Scientist: The target is a fatty acid synthase-like protein from Wasmannia auropunctata, possibly a single domain of it.

Target sequence: LDNHILAYRRYYCHKDKSYIILGGLGGFGLELTDWLIFRGARNVVLISRTGIKNGYQRMKVQLWKSYGVNVLIIKDIDVANIQDCEYLLRTAEKEGPVDAIFNLGVVLKDSVLKNQTAETFAESF

Starting minibinder: MTLDEYIEIQRRKAKELGAELFVMTRSEFAEVVGDESFASDSEVLIFVAEFPEDEKPELFRKLN

Co-folded model of the target and the binder:
Amino acid sequence: LDNHILAYRRYYCHKDKSYIILGGLGGFGLELTDWLIFRGARNVVLISRTGIKNGYQRMKVQLWKSYGVNVLIIKDIDVANIQDCEYLLRTAEKEGPVDAIFNLGVVLKDSVLKNQTAETFAESF
Amino acid sequence: MTLDEYIEIQRRKAKELGAELFVMTRSEFAEVVGDESFASDSEVLIFVAEFPEDEKPELFRKLN
Repeated sequence: LDNHILAYRRYYCHKDKSYIILGGLGGFGLELTDWLIFRGARNVVLISRTGIKNGYQRMKVQLWKSYGVNVLIIKDIDVANIQDCEYLLRTAEKEGPVDAIFNLGVVLKDSVLKNQTAETFAESF
Repeated sequence: MTLDEYIEIQRRKAKELGAELFVMTRSEFAEVVGDESFASDSEVLIFVAEFPEDEKPELFRKLN
């Protein structure tokens, strides 16, 4: 396969590997998780600050479980903390080797995105 | 801390965990995965740490 065909065929997932999604119960996170499962993922670990908090999230998780997908939800992981990252990886590895971590919760605060400068970014922190 | 400094910190952490870090926009992600429904005008960044012990094709290598 040439590189264009590989890019067109897209990512595929292994049913015996684990996929970790930070912000996995957010709107984008739910769509990405759907896509990963469509591409073959059967072990997903969703990181959320609150856990399931509405009916839509509950419906999606229940639907995935009905497909036989192992869905694990973990609260309060701080990815700035290396020990939390190691705990997360160790926990996910119980279901299978971790293939990828998707961090969807990286939001550069406020108008930094509009101005796109290091000075504006620094002021936001 | 600048965005570049933040990215470098995340890249070093990914390396310590045995992963390669890819950073992209929603639109770049949509292009890589071939699904335009993921695209967005938002400039929010997506960070993906991919563990290379797998024999699967690397999904995000084109962005590096």

Colleague: Every structure and change in binding here is computed, not measured.

Scientist: The first design mutates V to Y at position 48, in the binder's second strand. Does that enhance affinity, reduce it or leave it alone?

Colleague: It is predicted to reduce it sharply. V48 rests against the target's F102, and with tyrosine no reliable binding arrangement emerges. The space probably suits a compact hydrophobic group better than a large ring. The starting binder remains the parent sequence, the one we build on.

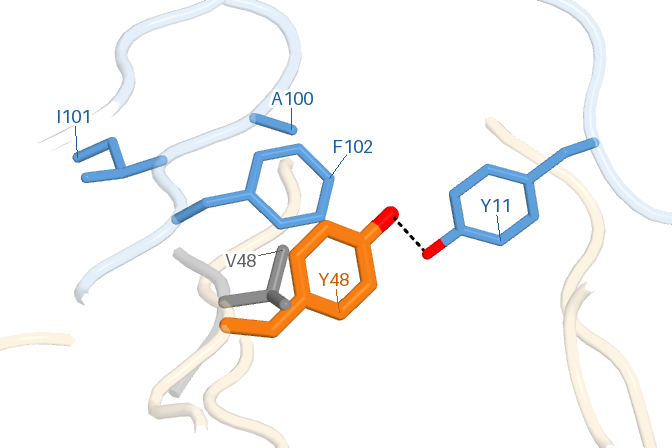
V to Y at position 48 near target Y11, A100, I101 and F102, with the old side chain gray, the new one orange and target residues blue. In every panel, a dashed line is a polar contact in that particular model; only those that persist from model to model count as bonds in the text.

Scientist: Does G to R at position 34, in a binder loop, outperform the parent sequence?

Colleague: No, it is predicted to underperform, and its placement becomes uncertain. G34 has no lasting contact with the target, so lost contacts don't explain this. The loop may need a backbone shape that glycine adopts more easily.

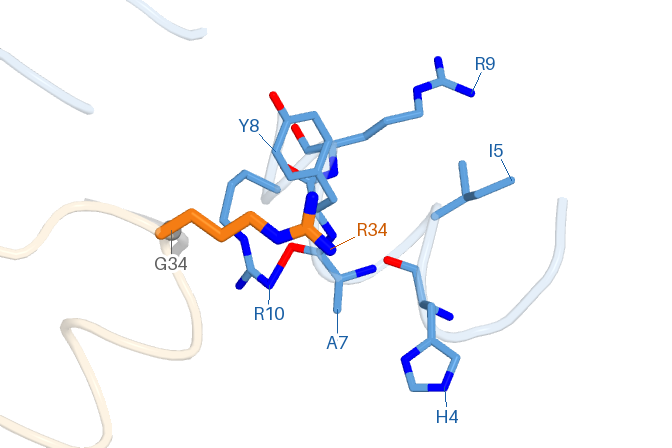
G to R at position 34, laid onto the earlier design's pose, near target H4, I5 and A7 to R10.

Scientist: How do L to W at position 17 and F to K at position 29, in the first and second helices, affect the favourability of binding?

Colleague: It goes down steeply in the prediction. Binder L17 lies against target L89, and binder F29 against target F28 and L32, but the variant has no dependable docking. Tryptophan may crowd one greasy patch, or lysine may bury a charge in the other. Either could be responsible.

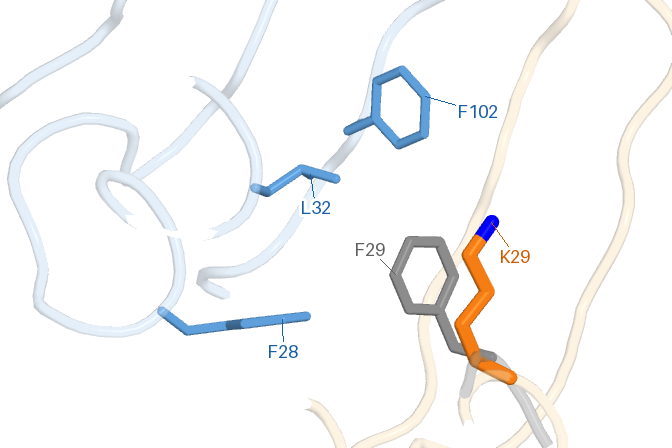
F to K at position 29, laid onto the earlier design's pose, near target F28, L32 and F102.

Scientist: Gain, loss or no change from K to Y at loop position 56?

Colleague: Essentially no predicted change, so the lysine stays. It touches target H14 and forms a salt bridge with target D99, while tyrosine holds no consistent contact. That charge pair seems dispensable, perhaps because water competes well for both partners.

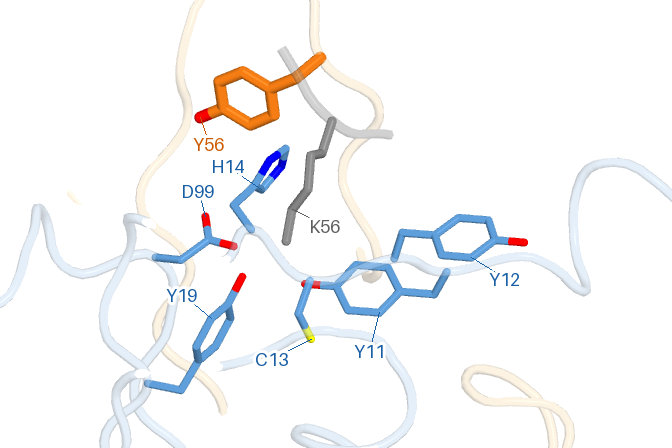
K to Y at position 56, near target Y11 to H14, Y19 and D99.

Scientist: How would you categorise R to A at position 26, in the second helix, together with D to L at loop position 35?

Colleague: Strongly affinity-reducing, by prediction. Binder R26 leans on target F28, and binder D35 just grazes target W35. With both mutated, the binder finds no convincing position. Alanine may leave F28 uncovered, or the loop may miss its acidic residue, but the two effects can't be separated.

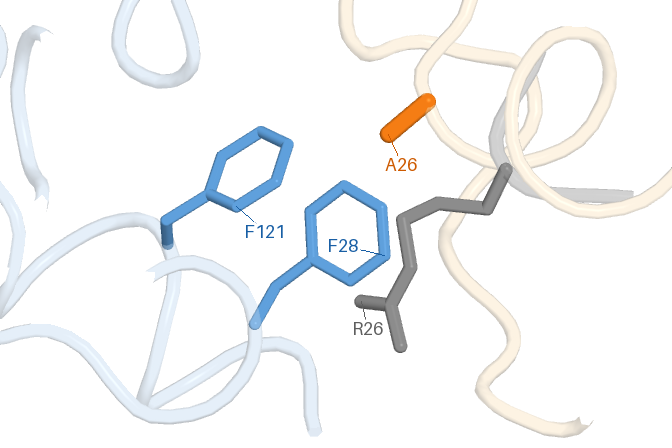
R to A at position 26, near target F28 and F121.

Scientist: Does E to Q at position 50, in the second strand, with E to D at loop position 53, beat the parent sequence?

Colleague: Yes, it is predicted to bind better, and both mutations enter the parent sequence. Binder E53 has no stable partner, whereas the shorter D53 forms a salt bridge with target K17. Binder Q50 brushes target D99 and A100 as glutamate does, but without placing a negative charge beside D99. Both changes make electrostatic sense, though neither can take sole credit.

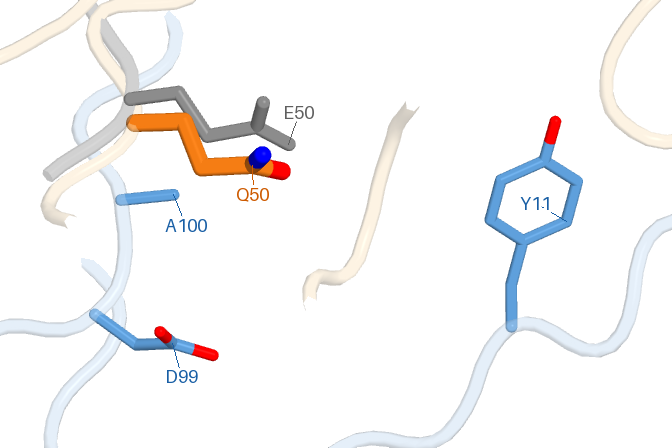
E to Q at position 50, near target Y11, D99 and A100.

Scientist: What happens to the favourability of binding with F to Y at position 38 and L to V at position 59, both in loops?

Colleague: It is computed to be about the same, so neither is kept. Binder F38 contacts target F28, E31, L32 and W35, and tyrosine retains only E31 and W35. Position 59 trades target F102 for R10 while keeping Y11. The binder also shifts, and its Q50 gains hydrogen bonds to target Y11 and the D99 backbone, which may offset the lost packing.

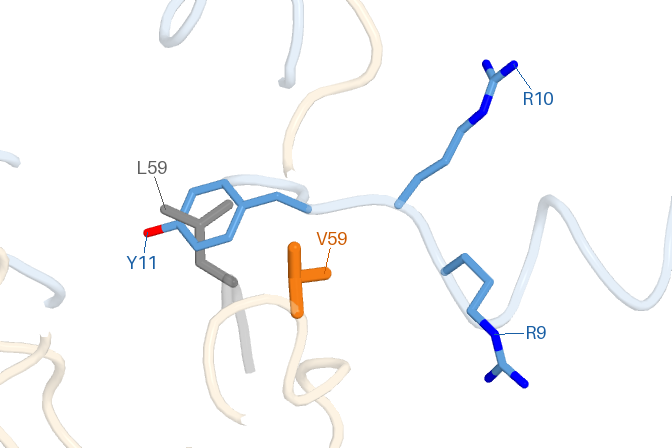
L to V at position 59, with the old binder laid onto the new pose, near target R9, R10 and Y11.

Scientist: Gain or loss from V to H at position 44 and I to W at position 46, both in the second strand?

Colleague: A predicted loss. Binder H44 meets target G105 and V107 more fully than valine does, and W46 keeps target L104 while exchanging F28 for L32. But the binder moves: its F29 leaves target F28, and its E43 loses a backbone hydrogen bond to target L108. The added bulk may disturb the strand pairing, despite new hydrogen bonds from binder Q50 to target D99.

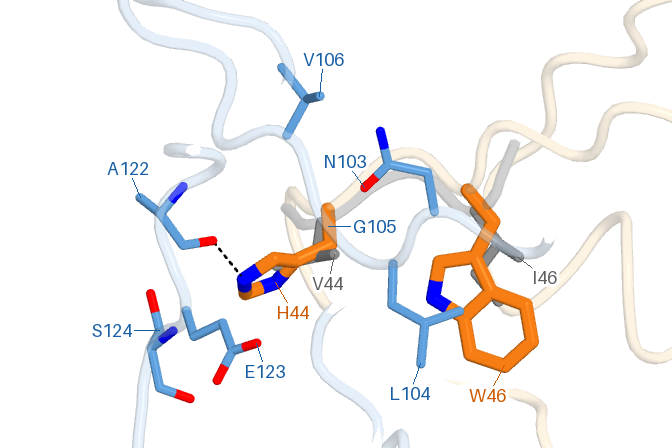
V to H at position 44 and I to W at position 46, near target N103 to V106 and A122 to S124.

Scientist: Which category fits E to L at position 31, in the second helix?

Colleague: Affinity-neutral in the prediction, and it isn't adopted. Neither side chain engages the target consistently. Elsewhere, binder V23 picks up target L1 and binder Y6 loses target L113. Extra hydrophobicity seems to offer little without a surface to cover.

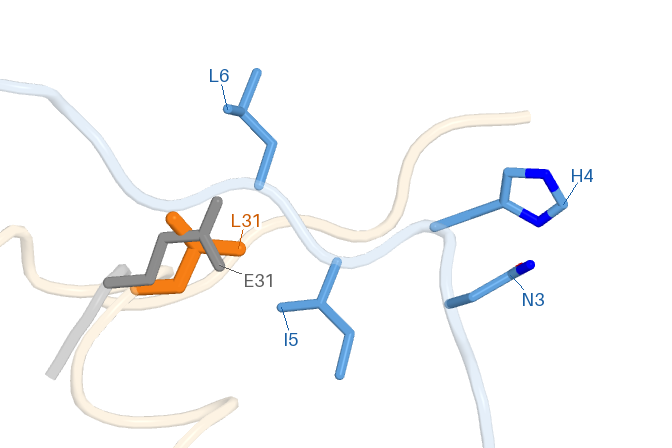
E to L at position 31, near target N3, H4, I5 and L6.

Scientist: Does I to T at strand position 46, with L to G at position 63 in the tail, outperform the parent sequence?

Colleague: No, weaker binding is predicted. Binder I46 nestles against target F28 and L104, which the smaller, more polar threonine only skims. Position 63 swaps side-chain contact with target L6 for a backbone hydrogen bond to target H4. Both mutations give up hydrophobic packing, so either may account for the decline.

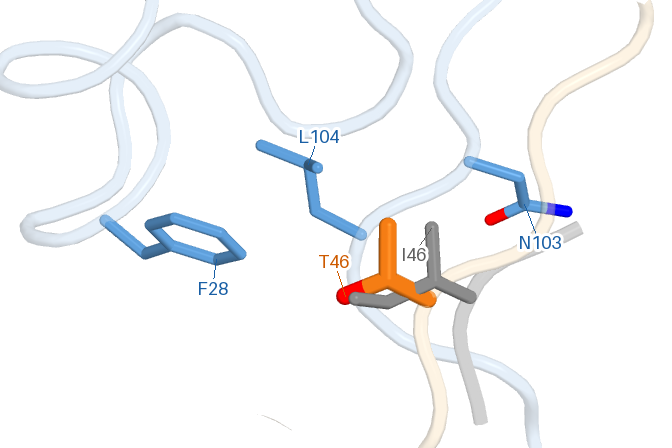
I to T at position 46, near target F28, N103 and L104.

Scientist: How does K to I at position 13, in the first helix, affect the favourability of binding?

Colleague: It is predicted to go up, and this design becomes the parent sequence. Binder K13 hydrogen-bonds to the target's V79 backbone in the starting design, but has no firm contact in the parent sequence. Isoleucine settles against target A80, I82 and C85, a nonpolar patch that should suit it better than a charge.

The helix gains other contacts too. Binder I9 reaches target A80, while binder Y6 and Q10 hydrogen-bond to target N103 and the V79 backbone, respectively. These apparently outweigh the packing lost at binder L45 and F60.

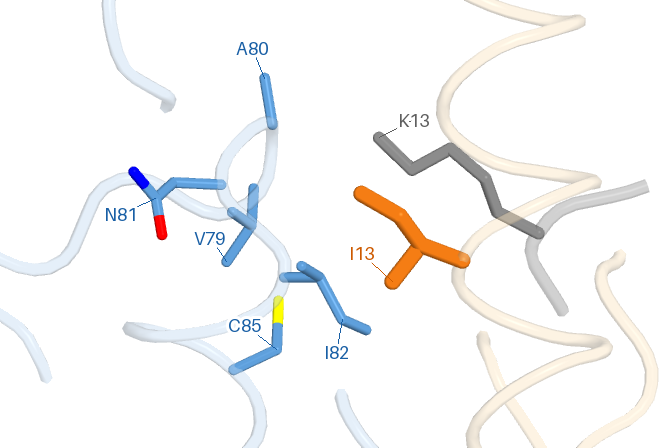
K to I at position 13, near target V79, A80, N81, I82 and C85.

Scientist: Gain, loss or no change from F to G at loop position 38 plus L to Y at strand position 45?

Colleague: A loss is predicted. Glycine gives up the binder's hold from position 38 on target F28, E31, L32 and W35. Binder Y45 preserves the backbone hydrogen bond to target V106, although binder F47 loses packing against target N103. The missing phenyl ring is the likelier cause, but this design doesn't isolate it.

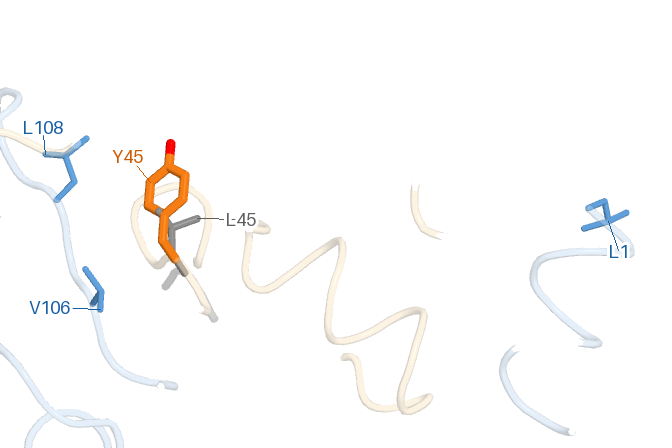
L to Y at position 45, near target L1, V106 and L108.

Scientist: How would you classify F to M at position 38, on its own?

Colleague: As predicted to be affinity-neutral, so phenylalanine stays. Methionine still covers target F28, L32 and W35, dropping only E31, which now forms a salt bridge with binder R26. That suggests the site wants hydrophobic bulk, but not necessarily a ring.

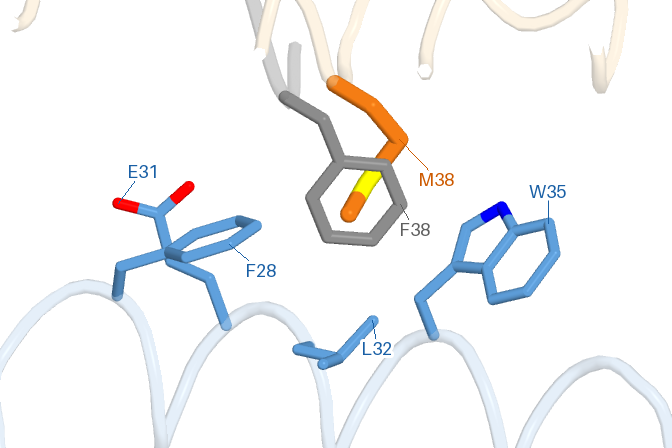
F to M at position 38, near target F28, E31, L32 and W35.

Scientist: Does L to H at position 17, in the first helix, bind better than the parent sequence?

Colleague: No, it is expected to underperform. Leucine spans target I82 and L89, while histidine reaches only L89. Binder I13, E16 and F51 also lose contact with target A80, I82 and L89, respectively. A flat, polar ring probably fits this hydrophobic cluster poorly and unsettles its neighbours.

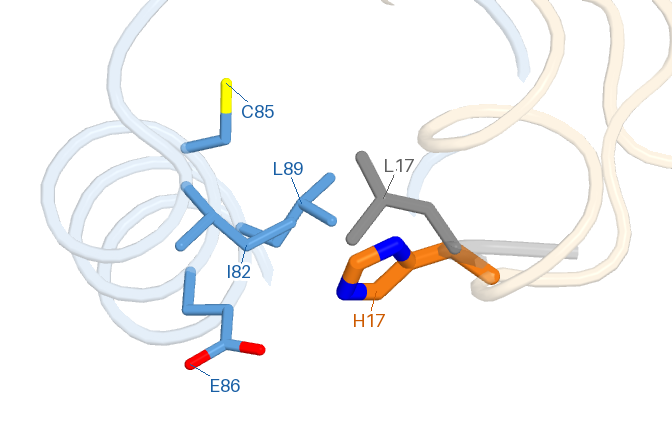
L to H at position 17, near target I82, C85, E86 and L89.

Scientist: What does F to Y at strand position 47 do to the favourability of binding?

Colleague: It is largely unaffected in the prediction, and the mutation is left out. Both rings lie against target N103 and V106, and the backbone hydrogen bond to N103 persists. The binder shifts and its I46 loses target L104, while the added hydroxyl finds no evident partner.

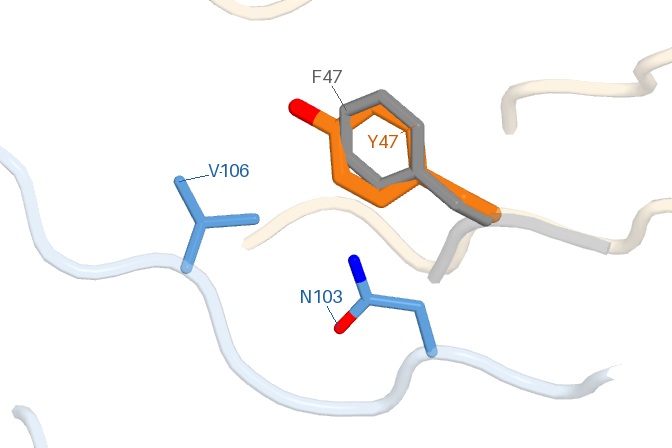
F to Y at position 47, near target N103 and V106.

Scientist: Gain or loss from D to E at loop position 35?

Colleague: A predicted gain, and it joins the parent sequence. Aspartate only grazes target W35, whereas glutamate lies against it, probably because the extra methylene adds reach while preserving the charge. Binder F60 also regains target F102, and binder D53 no longer sits close to the like-charged target D99, so the benefit may be partly indirect.

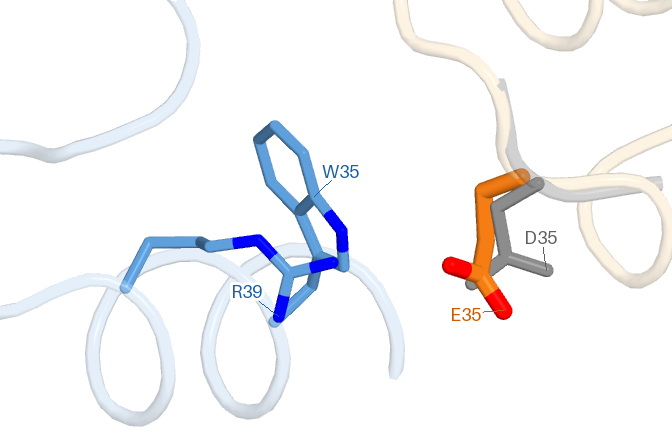
D to E at position 35, near target W35 and R39.

Scientist: Is K to S at position 62, in the tail, affinity-enhancing, affinity-reducing or neutral?

Colleague: Neutral, as computed, so lysine stays. Neither residue keeps any contact with the target, which presumably leaves little to gain or lose.

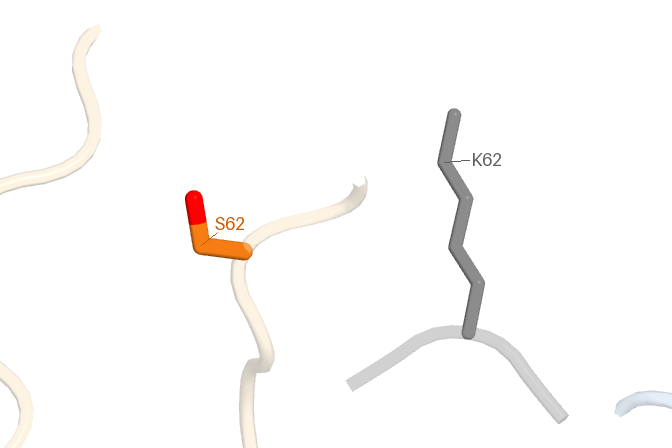
K to S at position 62, with the old binder laid onto the new pose and no target residue close enough to draw.

Scientist: Which design is best overall?

Colleague: The one carrying K to I at position 13, D to E at position 35, E to Q at position 50 and E to D at position 53. It is predicted to bind far better than the start, and its interface is modelled with confidence.

Final sequence: MTLDEYIEIQRRIAKELGAELFVMTRSEFAEVVGEESFASDSEVLIFVAQFPDDEKPELFRKLN

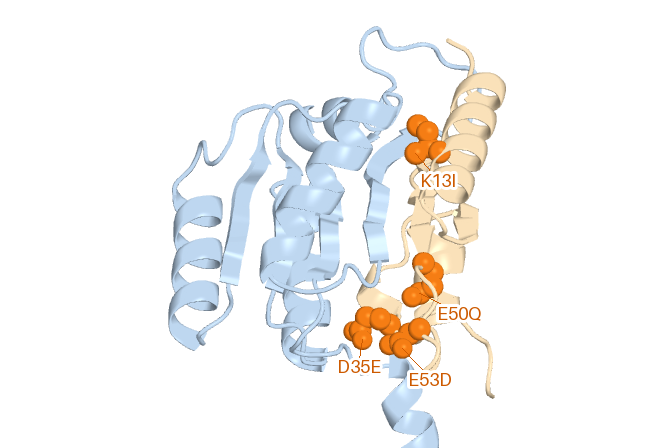
The whole final complex, with the target pale blue, the binder pale orange and side chains that differ from the start as orange spheres.

Scientist: So what does this target want from a binder?

Colleague: The predictions favour a paired strand flanked by hydrophobic packing. Binder positions 43, 45, 47, 49 and 51 make backbone hydrogen bonds along the target from L108 to D99. Within that stretch, compact branched side chains look best at 46 and 48, facing target L104 and F102, while either phenylalanine or tyrosine serves at 47.

The target's A80, I82, C85 and L89 patch favours aliphatic residues at binder positions 13 and 17. Its F28, L32 and W35 patch suits phenylalanine or methionine at binder position 38, supported by binder R26, F29 and a glutamate at 35. At the polar edge, the favoured pairing is neutral glutamine at 50 beside target D99 with aspartate at 53 facing target K17.

The predictions argue against tyrosine at binder position 48, histidine at 17 and arginine in place of the glycine at 34. Less certainly, since those mutations come in pairs, avoid stripping the side chains at 26 or 38, putting a charge at 29, or using much larger or more polar residues at 46.